# Mutations at the Interface of a Streptomyces Endonuclease Domain-Containing Protein

The target is an endonuclease domain-containing protein from Streptomyces. Each effect on binding reported below comes from a computed interface score, and the structures are models too; nothing here was measured.

Target sequence: MPDEDPVELLVAWQAGRCAGCGHAFHSDAVVDHCHETGLVRGLLCTQCNNAEGIAPPRHPRWFRYRTMPPALILGLHLQYGKPVRRRLVQLVAEVEGSAIQGG

Starting binder sequence: GEEEKKWKNFNRTRPLYNKKGEIVKERPIRIKLKKIRKDGRVKYLIKIYAIEGDKERLLFSIPQILGMPNVPFKEEQQKLLRVQ

Folding the sequences together gives this model.
Amino acid sequence: MPDEDPVELLVAWQAGRCAGCGHAFHSDAVVDHCHETGLVRGLLCTQCNNAEGIAPPRHPRWFRYRTMPPALILGLHLQYGKPVRRRLVQLVAEVEGSAIQGG
Amino acid sequence: GEEEKKWKNFNRTRPLYNKKGEIVKERPIRIKLKKIRKDGRVKYLIKIYAIEGDKERLLFSIPQILGMPNVPFKEEQQKLLRVQ
Repeated sequence: MPDEDPVELLVAWQAGRCAGCGHAFHSDAVVDHCHETGLVRGLLCTQCNNAEGIAPPRHPRWFRYRTMPPALILGLHLQYGKPVRRRLVQLVAEVEGSAIQGG
Repeated sequence: GEEEKKWKNFNRTRPLYNKKGEIVKERPIRIKLKKIRKDGRVKYLIKIYAIEGDKERLLFSIPQILGMPNVPFKEEQQKLLRVQ
């Protein structure tokens, strides 16, 4: 509430790293979201995004992500869309340690 | 240093779910954020607290990487998911 940008909390919590594998983002940060609600869950690299999408319900890693994604940890209700995605990618590119080029 | 004078607080709520996956109540949390800008890059310091009455209880002070193999769920993360 102190500022216009609660979207920044997601990037801050993940520290510019993939929520699945913990590696810094190289060339991409996928904005993962629940297809039933449209709400953002977290930021994943392409490899982890694909792995999450095909993982069975009881996969140890992806069960943990699905039950406690970064957005839930932070109490965020971010509707997925182009403005939110653009802002998140922009913020990730600014984080120390990120390999994503900002320009 | 000087950056600690710029801690920002975000008071939010997060849902608690029952065993059927239904929201049974919303739990207040406080997120404390410090943003350090240097050489065109940003470093974040972040802490998340549960608010229980007039007390703060630290839940997380280090980002949790939830998909990594052999990383155990911390007890505090389990408490965030549990319904009384």

## Across the sheet and its flanking loops

The first mutant was Tyr17Arg/Arg37Glu/Tyr44Thr/Ile62Tyr. It scored far below the starting design, which remained the running best. In that design, the binder's Tyr44, on strand 4, hydrogen-bonded to the target's Glu8 and packed against Glu8, Ala12 and Val95. Arg37, on strand 3, formed a salt bridge with the target's Glu94, Tyr17 lay on Leu72, and Ile62 made only slight contact with Trp13. The model could not place the mutant reliably, so its new contacts cannot be read. Arg37Glu probably hurt by setting a negative charge near Glu94, though the four mutations cannot be separated.

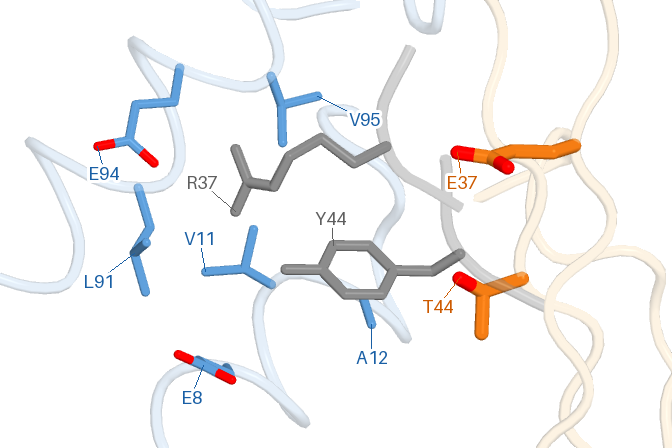
Binder mutations Tyr44Thr and Arg37Glu near target residues Glu8, Ala12, Glu94 and Val95, with the old side chains gray, the new ones orange and the target's residues blue. Only one of the repeated predictions is pictured each time, with dashes for its possible hydrogen bonds; only those that persist from model to model count as bonds in the text.

Next, the starting design was given Arg12Phe/Gly67Glu/Phe73Asn/Gln77Leu. This mutant was far less likely to bind, by the model, and was not kept. Arg12, on strand 2, had used its side chain to hydrogen-bond to the backbone of the target's Gly75 while also packing on Leu76. Gly67, in a loop, shared a backbone-to-backbone hydrogen bond with Gly20. Phe73 and Gln77 had little or no steady contact to lose. Phenylalanine cannot replace arginine's polar bond, which may be part of the problem, but again no reliable placement emerged.

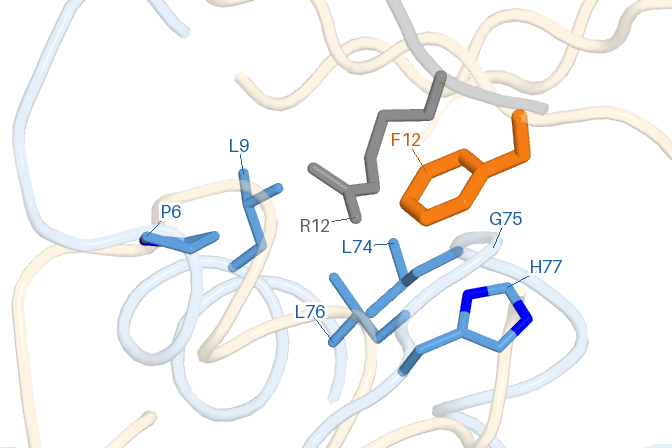
Binder mutation Arg12Phe, laid onto the earlier design's pose, near target residues Leu74, Gly75 and Leu76.

Phe10Leu/Pro63Met/Leu66Val/Leu81Val was also built on the starting design. Its predicted binding was far weaker, and the running best did not change. All four positions had touched the target: Phe10 on Pro2 and Leu9, Pro63 on Trp13, Leu81 on Met68, and Leu66 through a backbone hydrogen bond with Ala19. Three of the replacements, at 10, 66 and 81, are smaller nonpolar side chains, so lost packing is a plausible cause. With no dependable pose, that stays a guess.

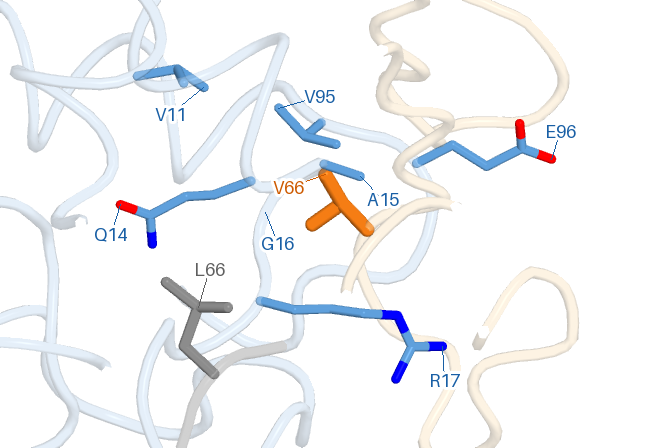
Binder mutation Leu66Val, laid onto the earlier design's pose, near target residues Val11, Ala15, Arg17 and Val95.

The following mutant carried Arg12Tyr/Arg14Gly/Leu33Lys/Pro69Ile. By the score it was far inferior to the starting design, which stayed in place. Besides the Arg12 contacts already described, the binder's Arg14 had reached the backbone of the target's Leu72 with its side chain. Glycine has no side chain to do this, a likely part of the loss. Leu33 had only brushed Leu9 and Ala12, while Pro69 had packed on Arg61. The mutant had no trustworthy pose, and its mutations cannot be ranked against each other.

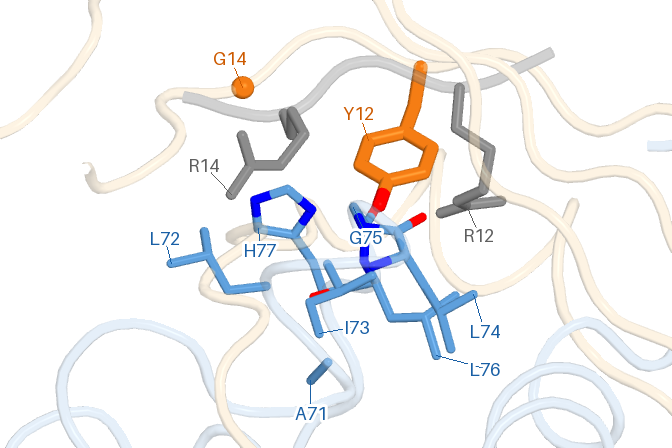
Binder mutations Arg12Tyr and Arg14Gly, laid onto the earlier design's pose, near target residues Leu72, Gly75 and Leu76.

## Charged and nonpolar positions along strand 2

Lys8Arg/Arg41His kept its positive charge at position 8 and changed strand 4 at position 41. It scored about level with the starting design and was not carried forward. The salt bridge at position 8 passed from the target's Asp3 to Glu8. Arg41 had hydrogen-bonded to the backbones of Ala93, Val95 and Ser98; His41 lost those bonds but still packed on Glu96. Leu33 gained packing on Glu8 and Leu9, which may have offset the loss.

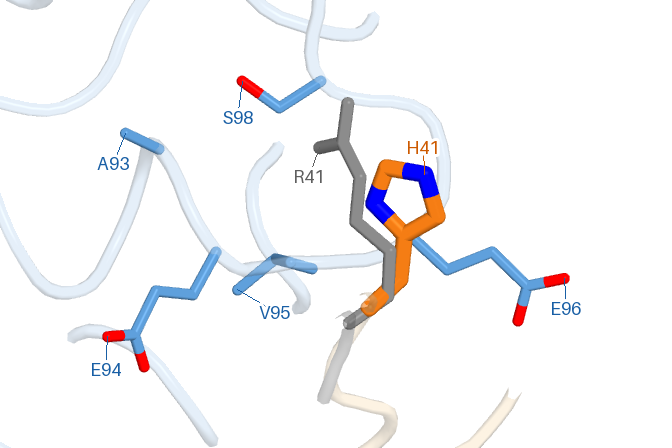
Binder mutation Arg41His near target residues Ala93, Val95, Glu96 and Ser98.

Asn9Gln/Phe10Tyr/Phe60Tyr/Gln77Asp followed, again from the starting design. The modelled interaction was essentially unchanged in strength, so the running best stood. Tyr10 kept its packing on the target's Leu9 and exchanged Pro2 for Glu4. Tyr60, on strand 5, still packed on Trp13 but let go of Ile73. Positions 9 and 77 had no steady target contact before or after. Arg12 also gained a salt bridge with Glu4. Keeping an aromatic ring at 10 and 60 probably preserved much of the packing.

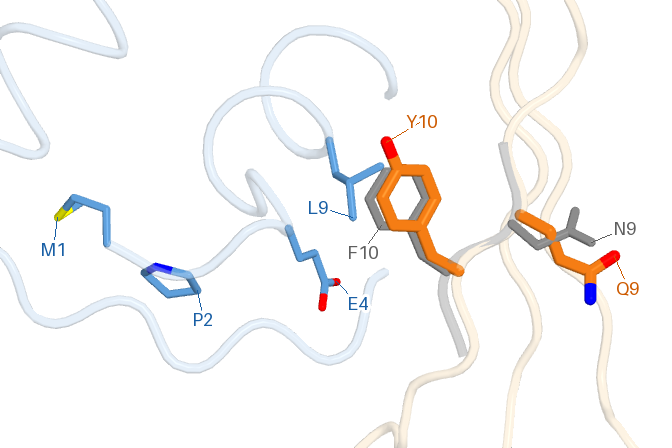
Binder mutations Phe10Tyr and Asn9Gln near target residues Pro2, Glu4 and Leu9.

A related mutant, Asn9Phe/Phe10Ile, also began from the starting design. It came out roughly equal to it by the score and was set aside. Ile10 packed on the target's Glu4 instead of Pro2 and Leu9, while Phe9 found no steady contact. Arg12 lost its packing on Leu76, and Ile31 its packing on Leu74. These losses would suggest weaker predicted binding, so the contacts do not explain the even result.

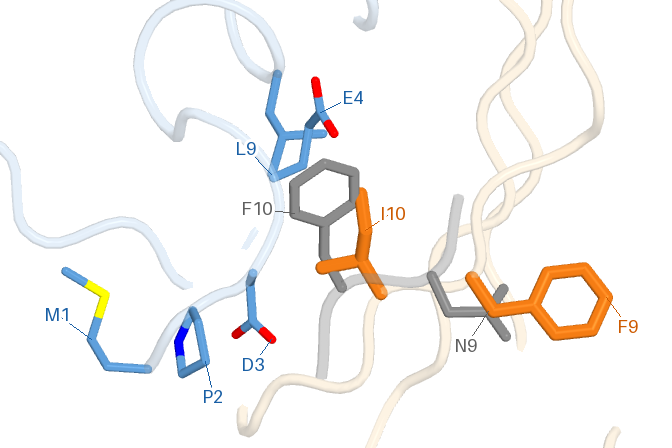
Binder mutations Phe10Ile and Asn9Phe near target residues Pro2, Glu4 and Leu9.

Arg14Glu/Pro15Met/Ile29Glu/Ile62Asn was the next change to the starting design. Predicted binding was weaker, and the mutant was dropped. None of the four new residues held a steady target contact. The side-chain bond from Arg14 to the backbone of Leu72 was gone, as was Ile29's packing on Leu74. The binder shifted, and Arg12 lost both its bond to Gly75 and its packing on Leu76. Putting a charged glutamate where Ile29 had met a nonpolar leucine probably contributed.

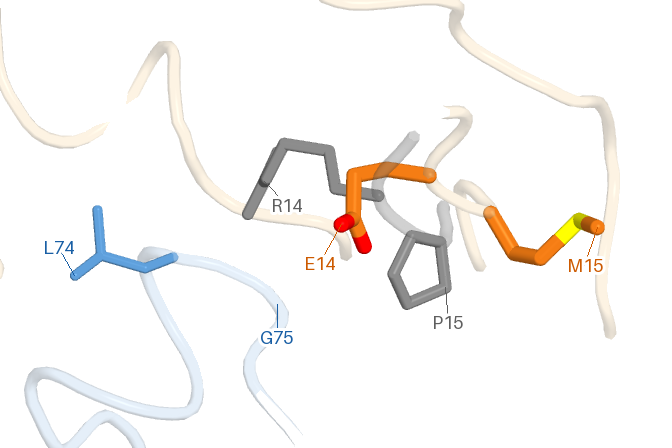
Binder mutations Arg14Glu and Pro15Met, with the old binder laid onto the new pose, near target residues Leu74 and Gly75.

## The strand 5 loop and the Arg14 site

Arg12Gln/Ile65Phe/Leu66Ile/Phe73Asp altered strand 2 and the far end of the sheet together. It scored much the same as the starting design, which remained the running best. Gln12 kept the side-chain hydrogen bond to the backbone of Gly75 without the packing on Leu76. Phe65 lost contact with the target's Gly22, and Ile66 lost the backbone bond with Ala19. The pose moved, and Leu33 gained packing on Leu9. The polar bond preserved by glutamine may have helped limit the damage.

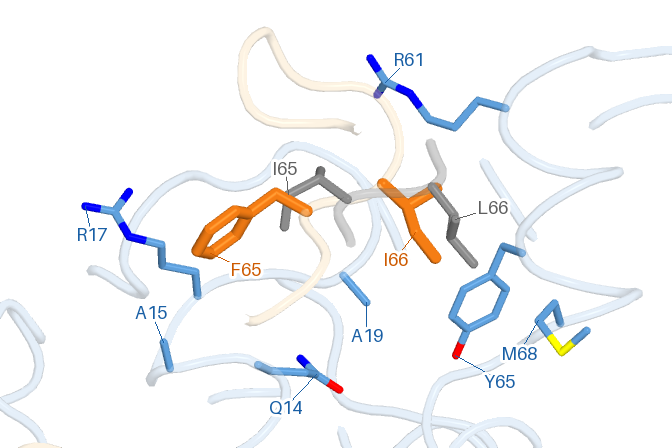
Binder mutations Leu66Ile and Ile65Phe near target residues Ala15, Arg17, Ala19 and Arg61.

Arg14Trp/Ile65Thr was then tested on the same design. By the score it was inferior, and it was not kept. Trp14 did find nonpolar surface, packing on the target's Trp13 and Ile73, but it gave up arginine's bond to the backbone of Leu72. Thr65 lost the packing on Gly22. The binder shifted, and Arg12 and Ile31 lost contacts with the stretch from Leu74 to Leu76. The new aromatic packing evidently did not make up for these losses in the model.

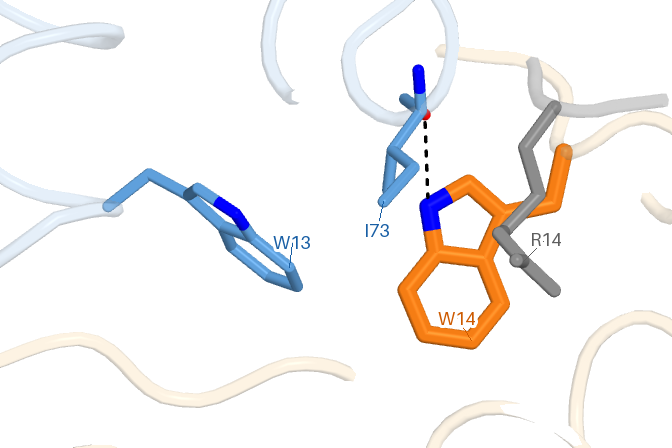
Binder mutation Arg14Trp, with the old binder laid onto the new pose, near target residues Trp13 and Ile73.

## The C-terminal helix, the tail and strand 3

Gln78Glu/Arg82Tyr changed the end of the binder. It scored above the starting design, and both mutations were carried forward in a new running best. Arg82 had made no steady contact; Tyr82 packed on the target's Met68. Glu78 lost a slight touch on that same methionine. Elsewhere, Arg12 gained a salt bridge with Glu4, and Arg14 a side-chain bond to the backbone of Ile73. An aromatic ring suits a nonpolar methionine, a reasonable explanation, although the two mutations were not tested apart.

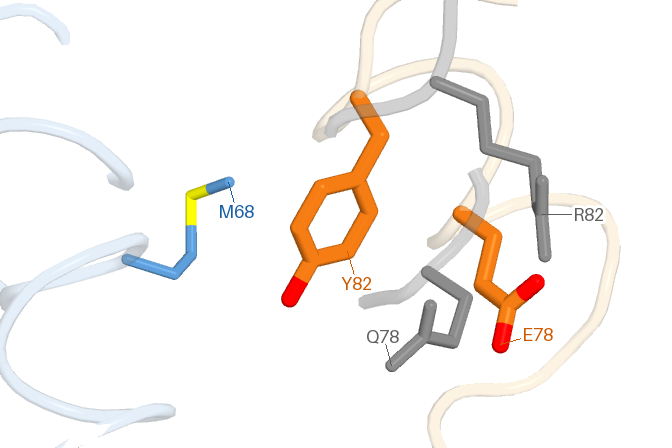
Binder mutations Arg82Tyr and Gln78Glu near target residue Met68.

Pro69Leu/Leu81Met was built on that new running best. The modelled interaction got weaker, and the mutant was discarded. Leu69 packed on Gly20, Cys21 and Arg61, more residues than Pro69 had touched, but a backbone hydrogen bond to the target's Arg64 disappeared. Met81 held on to Met68 and traded Ile73 for Leu72. With the shift in pose, Arg14 and Tyr17 lost packing on Ile73 and Leu72. The lost backbone bond may matter more than the added packing.

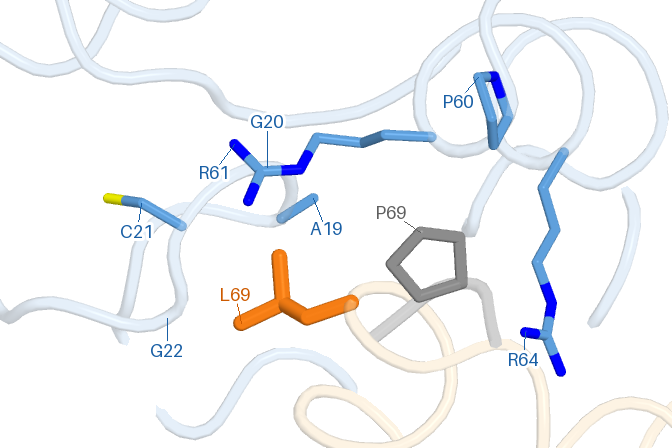
Binder mutation Pro69Leu near target residues Gly20, Cys21, Arg61 and Arg64.

Lys35Arg/Lys74Gln made a conservative change on strand 3 and removed a charge from the helix. It was less likely to bind than the running best, by the model, and went no further. Arg35 kept the salt bridge with the target's Glu8, and position 74 had no steady contact in either version. The losses were elsewhere: Arg14's bond to the backbone of Leu72, Pro69's packing on Arg61 and Val71's backbone bond to Arg64. Why these mutations would disturb those sites is not clear from the contacts.

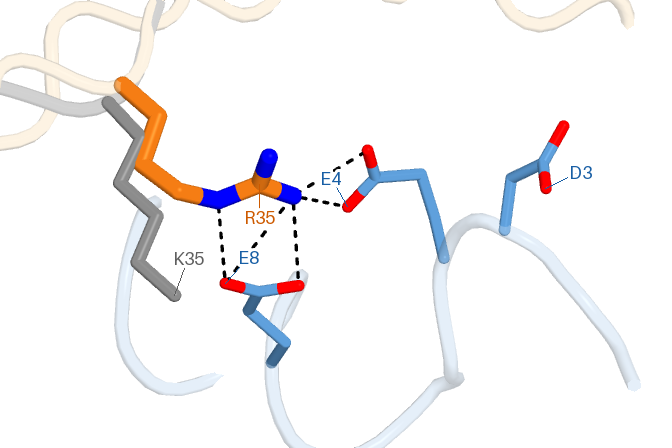
Binder mutation Lys35Arg near target residues Asp3, Glu4 and Glu8.

## The center of the sheet

Arg37Asn/Arg41His/Val42His/Tyr44Trp replaced several residues facing the target's Glu8 and Glu94. The score barely distinguished it from the running best, which was retained. Asn37 lost the salt bridge with Glu94, His42 moved from Glu94 to Ser98, and Trp44 kept only its packing on Ala12. In the shifted pose, Lys8 formed a salt bridge with Glu8, Phe10 packed on Asp5 and Leu33 on Glu8. This new charge pairing may have compensated for some of what was lost.

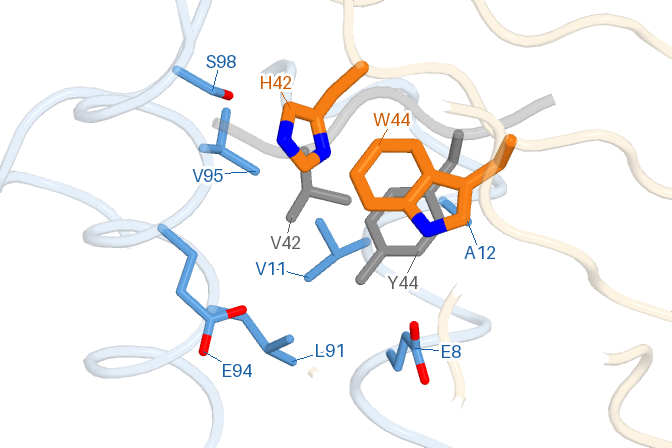
Binder mutations Tyr44Trp and Val42His near target residues Glu8, Ala12, Glu94 and Ser98.

Leu33Phe/Phe73Tyr enlarged one side chain and added a hydroxyl to another. It ranked below the running best, which was left unchanged. Yet Phe33 packed on the target's Glu8 and Leu9, where leucine had only brushed Leu9 and Ala12, and Tyr73 still packed on Arg64. Tyr17 and Tyr44 even gained contacts with Met68 and Val11. The contacts therefore do not account for the weaker prediction.

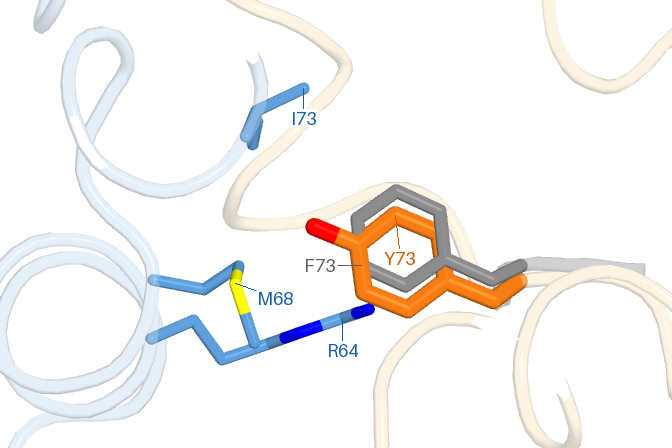
Binder mutation Phe73Tyr near target residues Arg64, Met68 and Ile73.

## Strand 2 and the loop around residues 66 to 68

Arg12Val/Arg41Val/Leu66Met/Met68Glu was made on the running best. Predicted binding was far stronger, and all four mutations were carried forward. Met66 packed on the target's Val11, Ala12, Ala15 and Val95, where Leu66 had only grazed Ala19. Val12 packed on Gly75 but gave up Arg12's salt bridge and backbone bonds. Val41 had no steady contact, and residue 68 gained a backbone bond to Arg17. As the binder shifted, Lys8 paired with Glu8, while Arg14 lost contacts with Leu72 and Ile73. Methionine's long nonpolar side chain suits its new surroundings, but its share of the gain was not isolated.

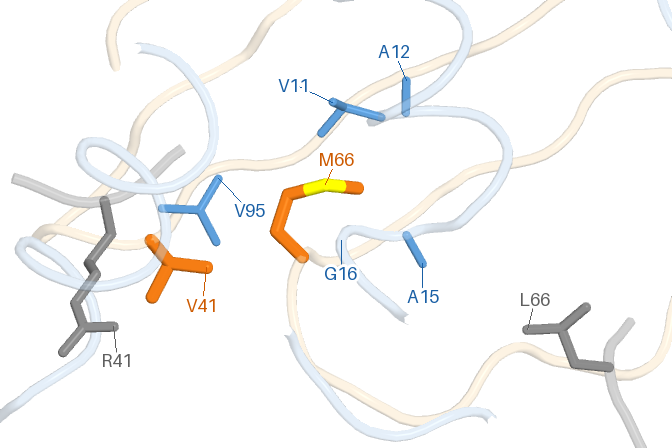
Binder mutations Leu66Met and Arg41Val, with the old binder laid onto the new pose, near target residues Val11, Ala12, Ala15 and Val95.

Arg14Gln/Gln77Met was next, made on this newer running best. It scored far lower and was rejected. Arg14 had been bonding through its side chain to the backbone of Ile73; Gln14 scarcely reached that residue. Met77 still packed on the target's Trp13. Val12 lost Gly75, Gly40 lost a backbone bond to Ser98, and Gln64 lost its bond to the backbone of Trp13. Glutamine is shorter than arginine and uncharged, which probably explains the missing contact at position 14, if not the whole drop.

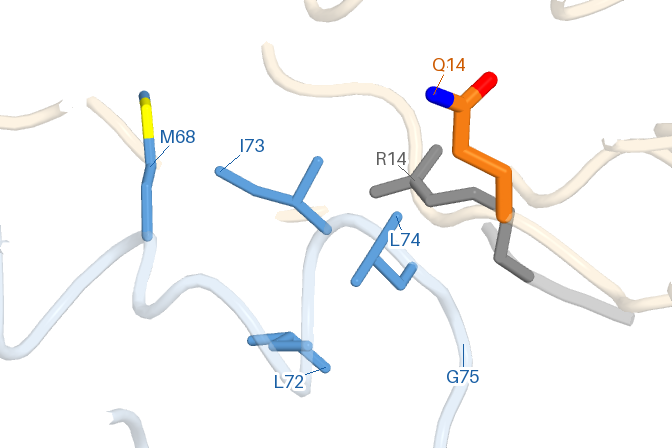
Binder mutation Arg14Gln near target residues Leu72, Ile73 and Gly75.

Phe10Val/Tyr44His/Gly67Ala/Gln77Leu was also tried on the running best. By the score it was inferior, and the running best was kept. Val10 held Leu9 but lost Asp5. His44 retained both the hydrogen bond to Glu8 and the packing on Glu8 and Ala12. Ala67 lost backbone bonds to the target's Ala15 and Arg17, and Leu77 gave up steady packing on Trp13. The missing backbone bonds are a likely contributor, though not one tested alone.

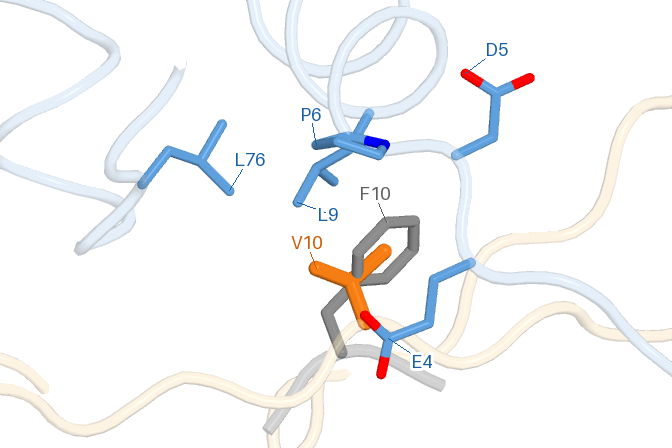
Binder mutation Phe10Val near target residues Asp5, Pro6 and Leu9.

## The best design overall

The best-scoring design carries Arg12Val/Arg41Val/Leu66Met/Met68Glu/Gln78Glu/Arg82Tyr. It scores far above the starting design.

Final binder sequence: GEEEKKWKNFNVTRPLYNKKGEIVKERPIRIKLKKIRKDGVVKYLIKIYAIEGDKERLLFSIPQIMGEPNVPFKEEQEKLLYVQ

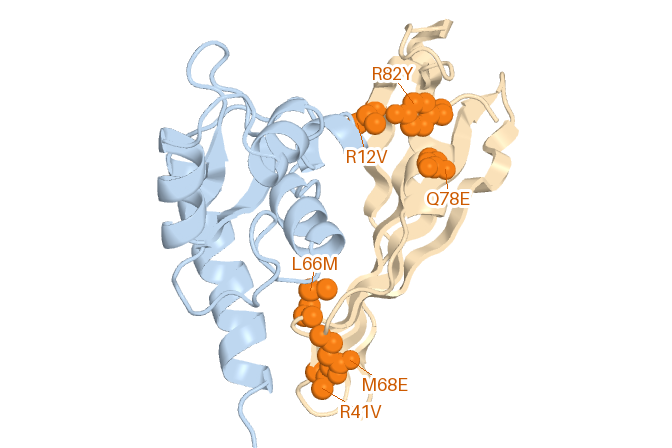
The whole final complex, with the target in pale blue, the binder in pale orange and the side chains that differ from the starting design as orange spheres.

## What this target favors in a binder

The predictions favor arginine at binder position 14, where its side chain can reach the target's backbone near Leu72 and Ile73. Glycine, glutamate, tryptophan and glutamine there all came in lower-scoring mutants, though always with other mutations. Position 12 is more adaptable: valine belongs to the best design and glutamine held level, while phenylalanine and tyrosine appeared only in mutants that scored far lower.

In the loop, methionine at 66 is favored beside Val11, Ala12, Ala15 and Val95. Glycine at 67 and proline at 69 are safer left alone, since both replacements tried at each site came with weaker predictions. Tyrosine at 82 offers an aromatic partner for Met68.

The acidic residues Glu8 and Glu94 call for positive charge from Lys8, Lys35 and Arg37, and Tyr44 adds a hydrogen bond to Glu8. These contacts are not all indispensable: a mutant lacking the Arg37 salt bridge and the Tyr44 bond scored level. Arg41 also appears replaceable. Near Leu9, phenylalanine at 10 remains the best-supported choice, although tyrosine and isoleucine held level. Around Trp13, the final design relies on Ile46, Ile48, Phe60, Ile62 and Gln77.

What to avoid, as far as the predictions show, is acidic side chains facing Glu94 or the nonpolar surface around Leu74, loss of the Arg14 side chain, and changes to the loop that cost backbone bonds. Extra packing alone is a poor guide, because several mutants gained contacts and still scored lower.